# Binding a Nocardia anti-sigma regulatory factor

The site on this anti-sigma regulatory factor, a Ser/Thr protein kinase from Nocardia, posed a problem of mixed chemistry. Its helices placed arginines, carboxylates and nonpolar side chains close together, so a binder group that suited one neighbor could repel the next. All structures and binding effects described here were computed, not measured.

Target sequence: MPEARPTAHSSVPRRPSGQENTLKPFYLEFSAKADRLVEVRRALRTWLSDIPARQTLVDDVVLAAGEACTNAVEHGHRGDGGPVEIGASVTDGHIRVVVTDHGSWRPGAAVTDESRGRGLTIMRAVSSEFDVETTESGTVVTMLIACL

Starting minibinder, 93 residues: SKYSEILEKALDLIEDRAEELKEFVEKNGIKEELIPDFKDIIAQAKEFKPKVNDPDIIEDIEDFARDKNRKLDVYAKIIKKESKEQAEFIKKN

Predicted complex (target, then binder):
Amino acid sequence: MPEARPTAHSSVPRRPSGQENTLKPFYLEFSAKADRLVEVRRALRTWLSDIPARQTLVDDVVLAAGEACTNAVEHGHRGDGGPVEIGASVTDGHIRVVVTDHGSWRPGAAVTDESRGRGLTIMRAVSSEFDVETTESGTVVTMLIACL
Amino acid sequence: SKYSEILEKALDLIEDRAEELKEFVEKNGIKEELIPDFKDIIAQAKEFKPKVNDPDIIEDIEDFARDKNRKLDVYAKIIKKESKEQAEFIKKN
Repeated sequence: MPEARPTAHSSVPRRPSGQENTLKPFYLEFSAKADRLVEVRRALRTWLSDIPARQTLVDDVVLAAGEACTNAVEHGHRGDGGPVEIGASVTDGHIRVVVTDHGSWRPGAAVTDESRGRGLTIMRAVSSEFDVETTESGTVVTMLIACL
Repeated sequence: SKYSEILEKALDLIEDRAEELKEFVEKNGIKEELIPDFKDIIAQAKEFKPKVNDPDIIEDIEDFARDKNRKLDVYAKIIKKESKEQAEFIKKN
């Protein structure tokens, strides 16, 4: 059922010519502040509305991306307003989400990362593939979420 | 307004769902690492409830409700799977 105004589709299939603009990548850079997370979720949801996807897939992508962005804001940058980047794209039956922060990671922070670990639980649960790479210059989280 | 009543009921439901899952986790001793997250969800739902008439906050409440409803759905599936595995282990011993 459509959640917005229904649109009718032609019954005649058309072969794509390679000029369809329905799969433009999503990209956003935002300040590592908690009050930005509502805007990030809204923007990502808007981008996903152009993809023929079930509502539960949209909700999972937004949830997982939100958890990754929350980790970047709260544990990577600790609210310092430094840059966080989120990208998303459609590739091979998956939505790929990449969240990059430029925060500092310390050994003591690993002991206090239980809330970050719960976010990882969510991300791992909704993703078919999940990777986190942490270096002295920041963290990159990569998620593949199956469209089907 | 009627819409603020809808938002309040949505927040009540989120609070109730989080409380039920938290109590289940506590009673059965499974996935106890999730308890702080349930507490955070409950606290935020309580903080938003008196604000359902504030037009500057409505979008934040809607975002919270959508995000946390899905998060609770995912947590419930994880807890149900763990509870089923625990019950099967006990049954075999």

In the starting model, binder helix 3 ran from the target's Arg41, Arg42 and Arg45, past Leu63 and nearby acids, to Ile122, Ala125 and Val126. Binder helix 2 met target Arg118. Each round edited the incumbent, the best design up to that point.

## Helix 3 and the target's charged groups

Round 1 changed binder Pro36 to Leu, Glu59 to Lys and Arg66 to Lys, and predicted affinity was far lower. Glu59 had formed a salt bridge with target Arg42, whereas Lys59 put a positive charge beside it, a plausible source of the loss. Lys66 only grazed target Arg45. Target Arg118 gained a backbone hydrogen bond with Leu36 and a salt bridge with binder Asp40, apparently without compensating.

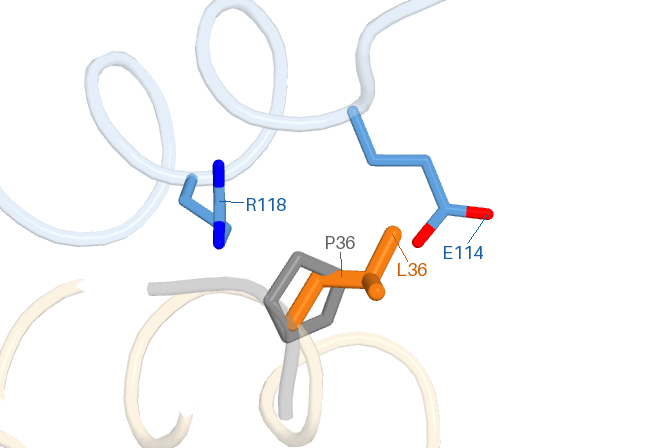
Pro36 to Leu near target Glu114 and Arg118, with the old side chain gray, the new one orange and target residues blue. Only one of the repeated predictions is pictured each time, with dashes for its possible hydrogen bonds; a bond that most other predictions lack is treated as absent in the text.

In round 2, binder Arg70 to Val and Asp73 to Lys were predicted to be beneficial, and both entered the incumbent. Valine still lay against target Asp59 and Leu63 but gave up the arginine's salt bridge to target Asp60. Position 73 had no lasting contact before or after, while binder Lys71 settled against target Glu67. These contacts did not clearly explain the gain.

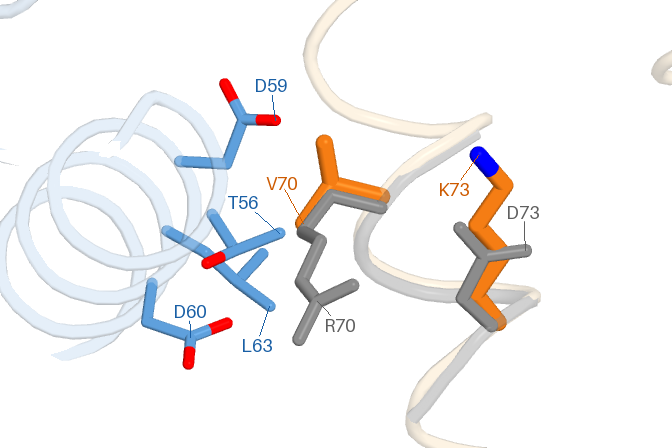
Arg70 to Val and Asp73 to Lys, with target Thr56, Asp59, Asp60 and Leu63.

Round 3 paired binder Lys71 to Ala with Val74 to Ile and was expected to reduce affinity greatly. Lysine had paired its charge with target Glu67 while laying its chain along Leu63 and Ile122; alanine reached only Leu63. Ile74 kept target Ile122 but lost the valine's contacts with Leu63 and Val126. Either edit could have been costly, and neither was kept.

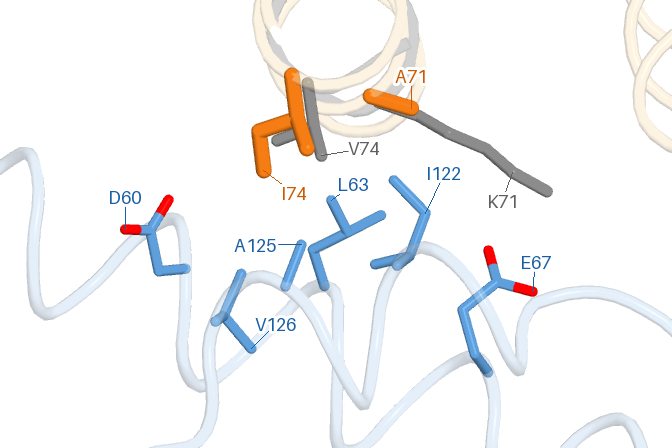
Val74 to Ile and Lys71 to Ala, with target Leu63, Glu67, Ile122 and Val126.

Binder Pro36 to Ala and Lys71 to Glu, in round 4, were predicted to be strongly deleterious. The binder could not be placed reliably on the target, so no new contacts could be read. Pro36 had only brushed target Arg118, which made the charge reversal the likelier cause: it put an acid where lysine had paired with target Glu67.

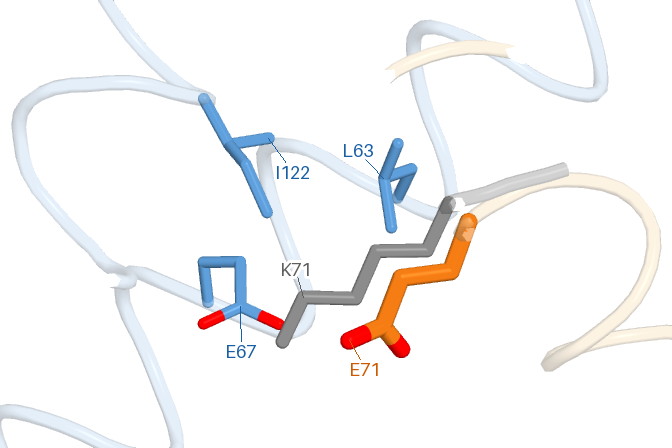
Lys71 to Glu, with target Leu63, Glu67 and Ile122.

## The flanking arginines and the nonpolar patch

Round 5 took binder Asp40 to Asn and Arg66 to Lys, a combination predicted to be neutral, and the incumbent stayed. Asn40 lost the aspartate's salt bridge to target Arg118. Lys66 remained against target Arg45, without the arginine's close approach of like charges, and formed a salt bridge with target Asp59. The loss and gain may have cancelled.

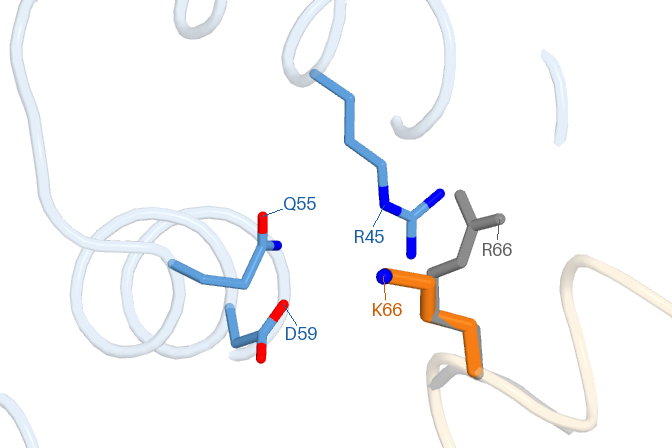
Arg66 to Lys, with target Arg45, Gln55 and Asp59.

After round 6 changed binder Asp63 to Glu, Arg66 to Gln and Val74 to Leu, predicted affinity was much lower. Glu63 kept its charge but lost the salt bridge to target Arg41, and Gln66 still touched target Arg45. Leu74 held on to target Ile122 but exchanged Leu63 and Val126 for Ala125. Side-chain length probably mattered at binder position 63, 74 or both, since even a conservative edit can move a group off its partner.

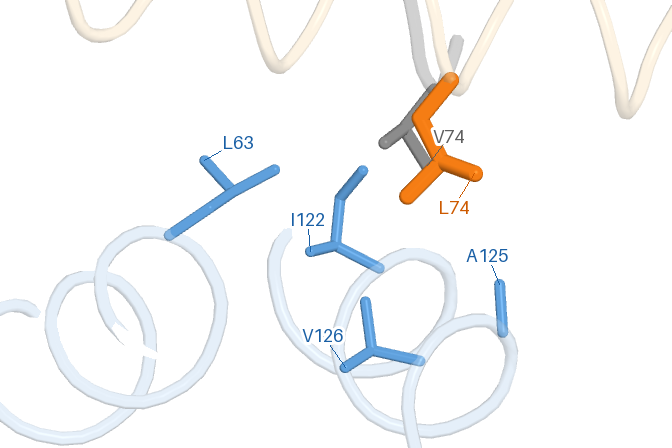
Val74 to Leu, with target Leu63, Ile122, Ala125 and Val126.

Round 7 combined binder Pro36 to Leu, Asp37 to His and Glu59 to Leu, and was predicted to be harmful. His37 touched target Arg118 without the former salt bridge, Leu59 scarcely reached the glutamate's partner, target Arg42, and Leu36 found no steady partner. Binder Lys71 also lost its close fit against target Glu67 and Ile122. The cost could not be assigned to one edit.

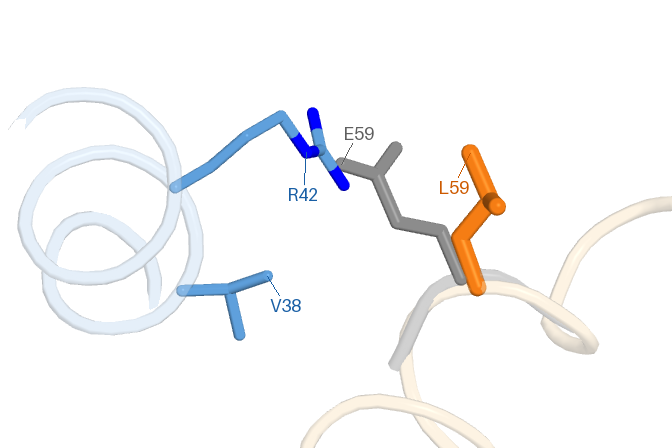
Glu59 to Leu, with target Val38 and Arg42.

In round 8, binder Glu59 to Asn and Val74 to Thr were expected to reduce affinity sharply. Asn59 lost the salt bridge to target Arg42, although the binder's own Asp60 took it up. Thr74 retained target Leu63 and Ile122 but not Val126. Threonine resembles valine with a hydroxyl in place of a methyl, and that polarity may have suited the nonpolar patch poorly.

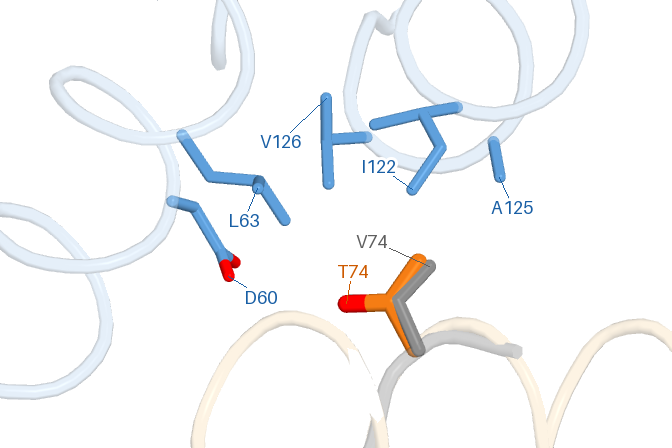
Val74 to Thr, with target Asp60, Leu63, Ile122, Ala125 and Val126.

## The middle of helix 3

Round 9 changed binder Leu34 to Phe, Asp67 to Tyr and Val70 to His; predicted affinity was higher, and all three were carried forward. Asp67 had paired with target Arg41 but sat near the like charge of target Glu67. Tyrosine removed that conflict, spread across target Arg41, Val62, Leu63 and Gly66, and made hydrogen bonds to the backbone of Leu63 and Glu67 and to the Glu67 side chain.

His70 added a hydrogen bond to target Asp60, and Phe34 reached target Arg118 and Thr121, where the incumbent's leucine had made no steady contact. The tyrosine looked like the largest contributor, but it was not tested alone.

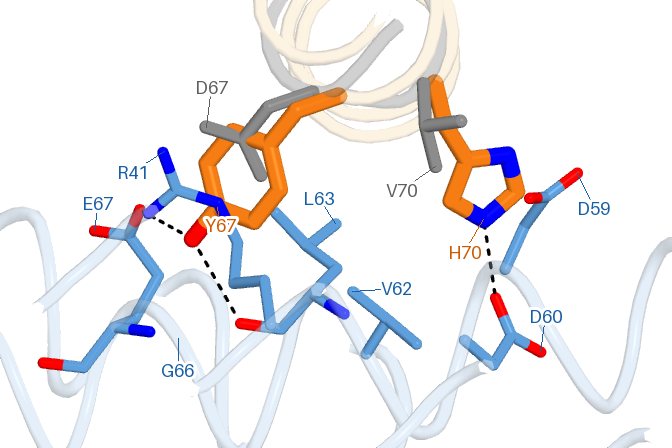
Asp67 to Tyr and Val70 to His, with target Arg41, Asp59, Asp60, Val62, Leu63, Gly66 and Glu67.

Binder Tyr67 to Trp, His70 to Lys and Ile78 to Met made up round 10, which was predicted to be very harmful. Tryptophan kept target Arg41 and Leu63 but lost Val62, Gly66 and the tyrosine's hydrogen bonds. Lys70 formed a salt bridge with target Asp60, and Met78 touched target Thr121 as well as Ala125. The losses centered on position 67, suggesting that aromatic bulk alone was insufficient there.

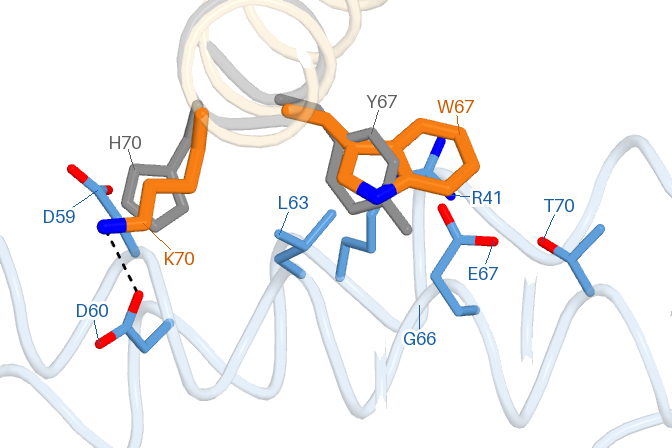
Tyr67 to Trp and His70 to Lys, with target Arg41, Asp60, Leu63, Gly66 and Glu67.

Round 11, with binder Arg66 to Lys, Tyr67 to Glu and Ile78 to Leu, was predicted to be deleterious. The new glutamate still touched target Arg41, but gave up the ring's other contacts and returned a negative charge to the neighborhood of target Glu67, probably the main cost. Lys66 lost the arginine's polar links to target Gln55 and Asp59, while Leu78 stayed on target Ala125.

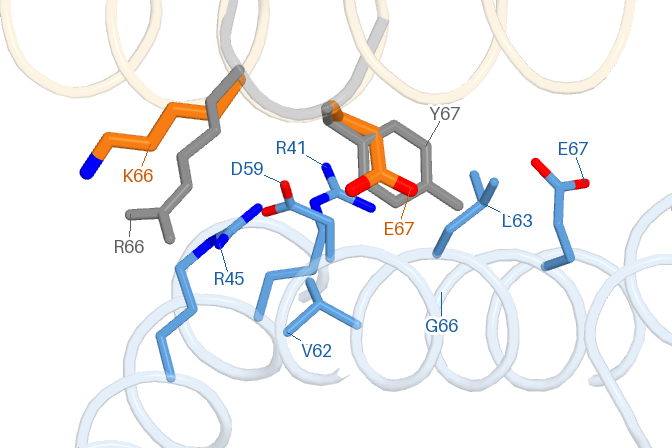
Tyr67 to Glu and Arg66 to Lys, with target Arg41, Arg45, Asp59, Leu63 and Glu67.

In round 12, binder Glu33 to Asn, His70 to Arg and Glu88 to Asp left predicted affinity about the same and were not adopted. Arg70 replaced the histidine's hydrogen bond to target Asp60 with a salt bridge, apparently an even trade. Asn33 preserved a backbone hydrogen bond with target Arg118, and position 88 remained out of steady contact.

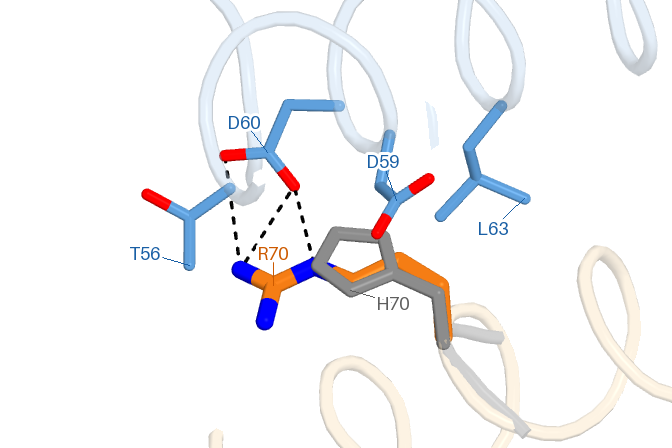
His70 to Arg, with target Thr56, Asp59, Asp60 and Leu63.

Round 13 changed binder Arg66 to Leu and Ser83 to Asp, which was predicted to be harmless but did not displace the incumbent. Leucine still leaned on target Arg45 while losing the hydrogen bond to target Gln55 and the salt bridge to Asp59. Relief of the repulsion from Arg45 may have offset those losses. Neither residue at position 83 engaged the target.

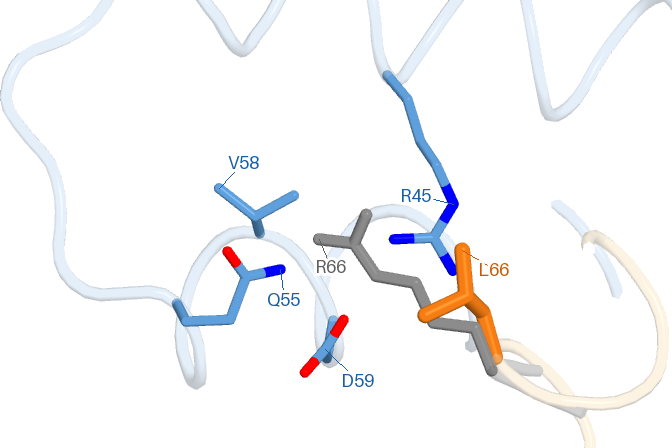
Arg66 to Leu, with target Arg45, Gln55, Val58 and Asp59.

## Helix 2 and the ends of the site

Binder Glu33 to Gln, Tyr75 to Met and Ile78 to Val, in round 14, were predicted to be neutral and were not retained. Gln33 kept the backbone hydrogen bond and rested against target Glu114 and Arg118, while binder Asp37 regained its salt bridge to Arg118. Met75 and Val78 only skimmed their predecessors' partners, target Ile122 and Ala125, and binder Lys71 slipped off Ile122. The gains on helix 2 may have balanced this loosening.

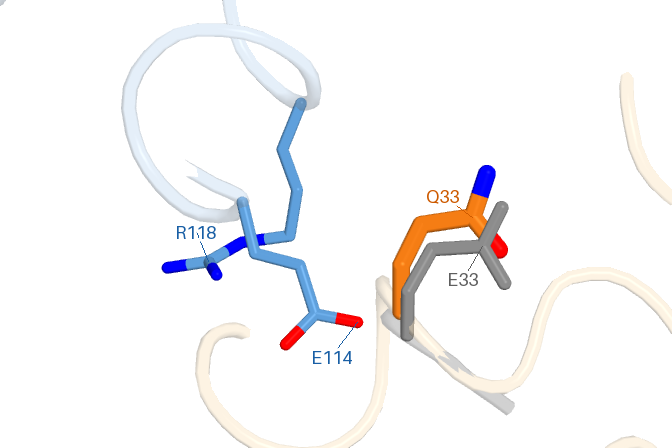
Glu33 to Gln, with target Glu114 and Arg118.

Round 15 took binder Glu33 to Tyr, Glu59 to Tyr and His70 to Ile, and was expected to reduce affinity. Ile70 kept target Asp59 and Leu63 but lost Asp60, and Tyr59 made only glancing contact with target Arg42 in place of a salt bridge. Tyr33 traded the backbone hydrogen bond with target Arg118 for a hydrogen bond to Thr121. Each edit removed a polar interaction, so any could have contributed.

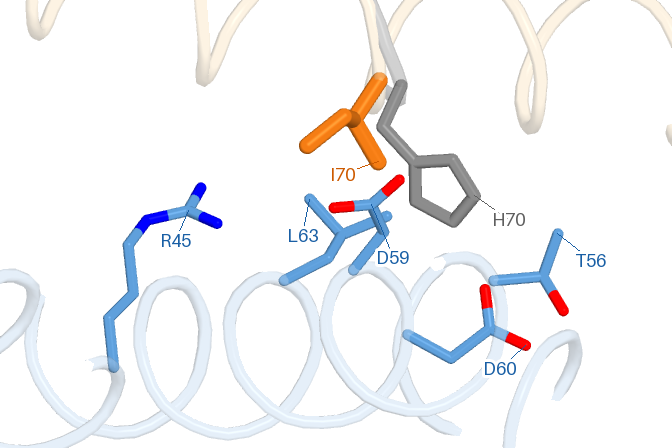
His70 to Ile, with target Arg45, Thr56, Asp59, Asp60 and Leu63.

With binder Ile6 to Lys, Glu33 to Gly and Glu59 to Ile in round 16, predicted affinity was essentially unchanged, and the incumbent stood. Position 6 made no steady contact either way. Even glycine kept the backbone hydrogen bond with target Arg118. Ile59 lay against target Arg42, suggesting that nonpolar contact could stand in for the salt bridge.

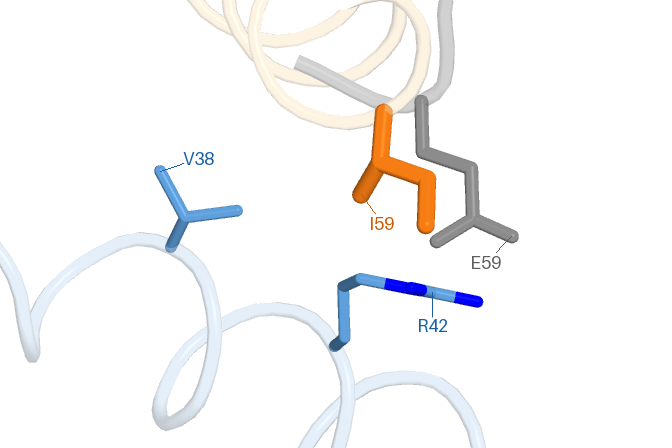
Glu59 to Ile, with target Val38 and Arg42.

## The whole interface

The best design came from round 9, and its predicted affinity was far higher than that of the starting binder. It carried Leu34 to Phe, Asp67 to Tyr, Arg70 to His (by way of Val) and Asp73 to Lys, and its interface was modelled with confidence.

Final sequence: SKYSEILEKALDLIEDRAEELKEFVEKNGIKEEFIPDFKDIIAQAKEFKPKVNDPDIIEDIEDFARYKNHKLKVYAKIIKKESKEQAEFIKKN

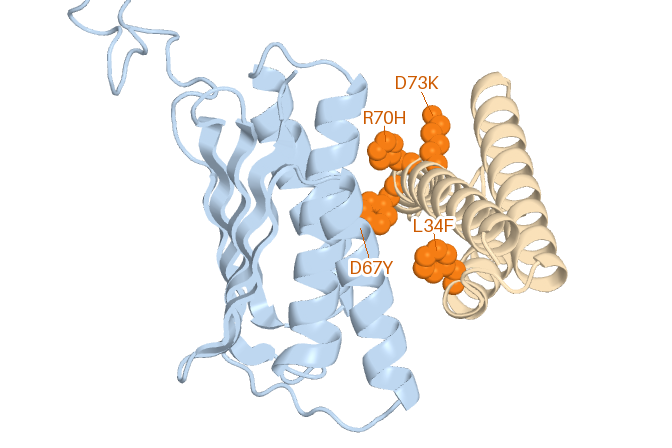
The final complex, with the target pale blue, the binder pale orange and side chains that differ from the start as orange spheres.

The predictions favored an interface carried by binder helix 3. Tyr67 supplied a ring and hydrogen bonds around target Leu63 and Glu67, Lys71 a long cationic chain for target Glu67, and Val74 a compact nonpolar group among target Leu63, Ile122 and Val126. Supporting these were a short acid at binder position 63 for target Arg41, His or Arg at 70 for target Asp60, and Phe34 against target Arg118 and Thr121. Binder positions 33 and 66 accepted varied side chains, and 59 accepted Glu or Ile.

Because edits came in groups, these preferences remained inferences. The predictions disfavored binders with a positive charge at 59, an acid or tryptophan at 67, alanine or glutamate at 71, or a larger or polar replacement for Val74.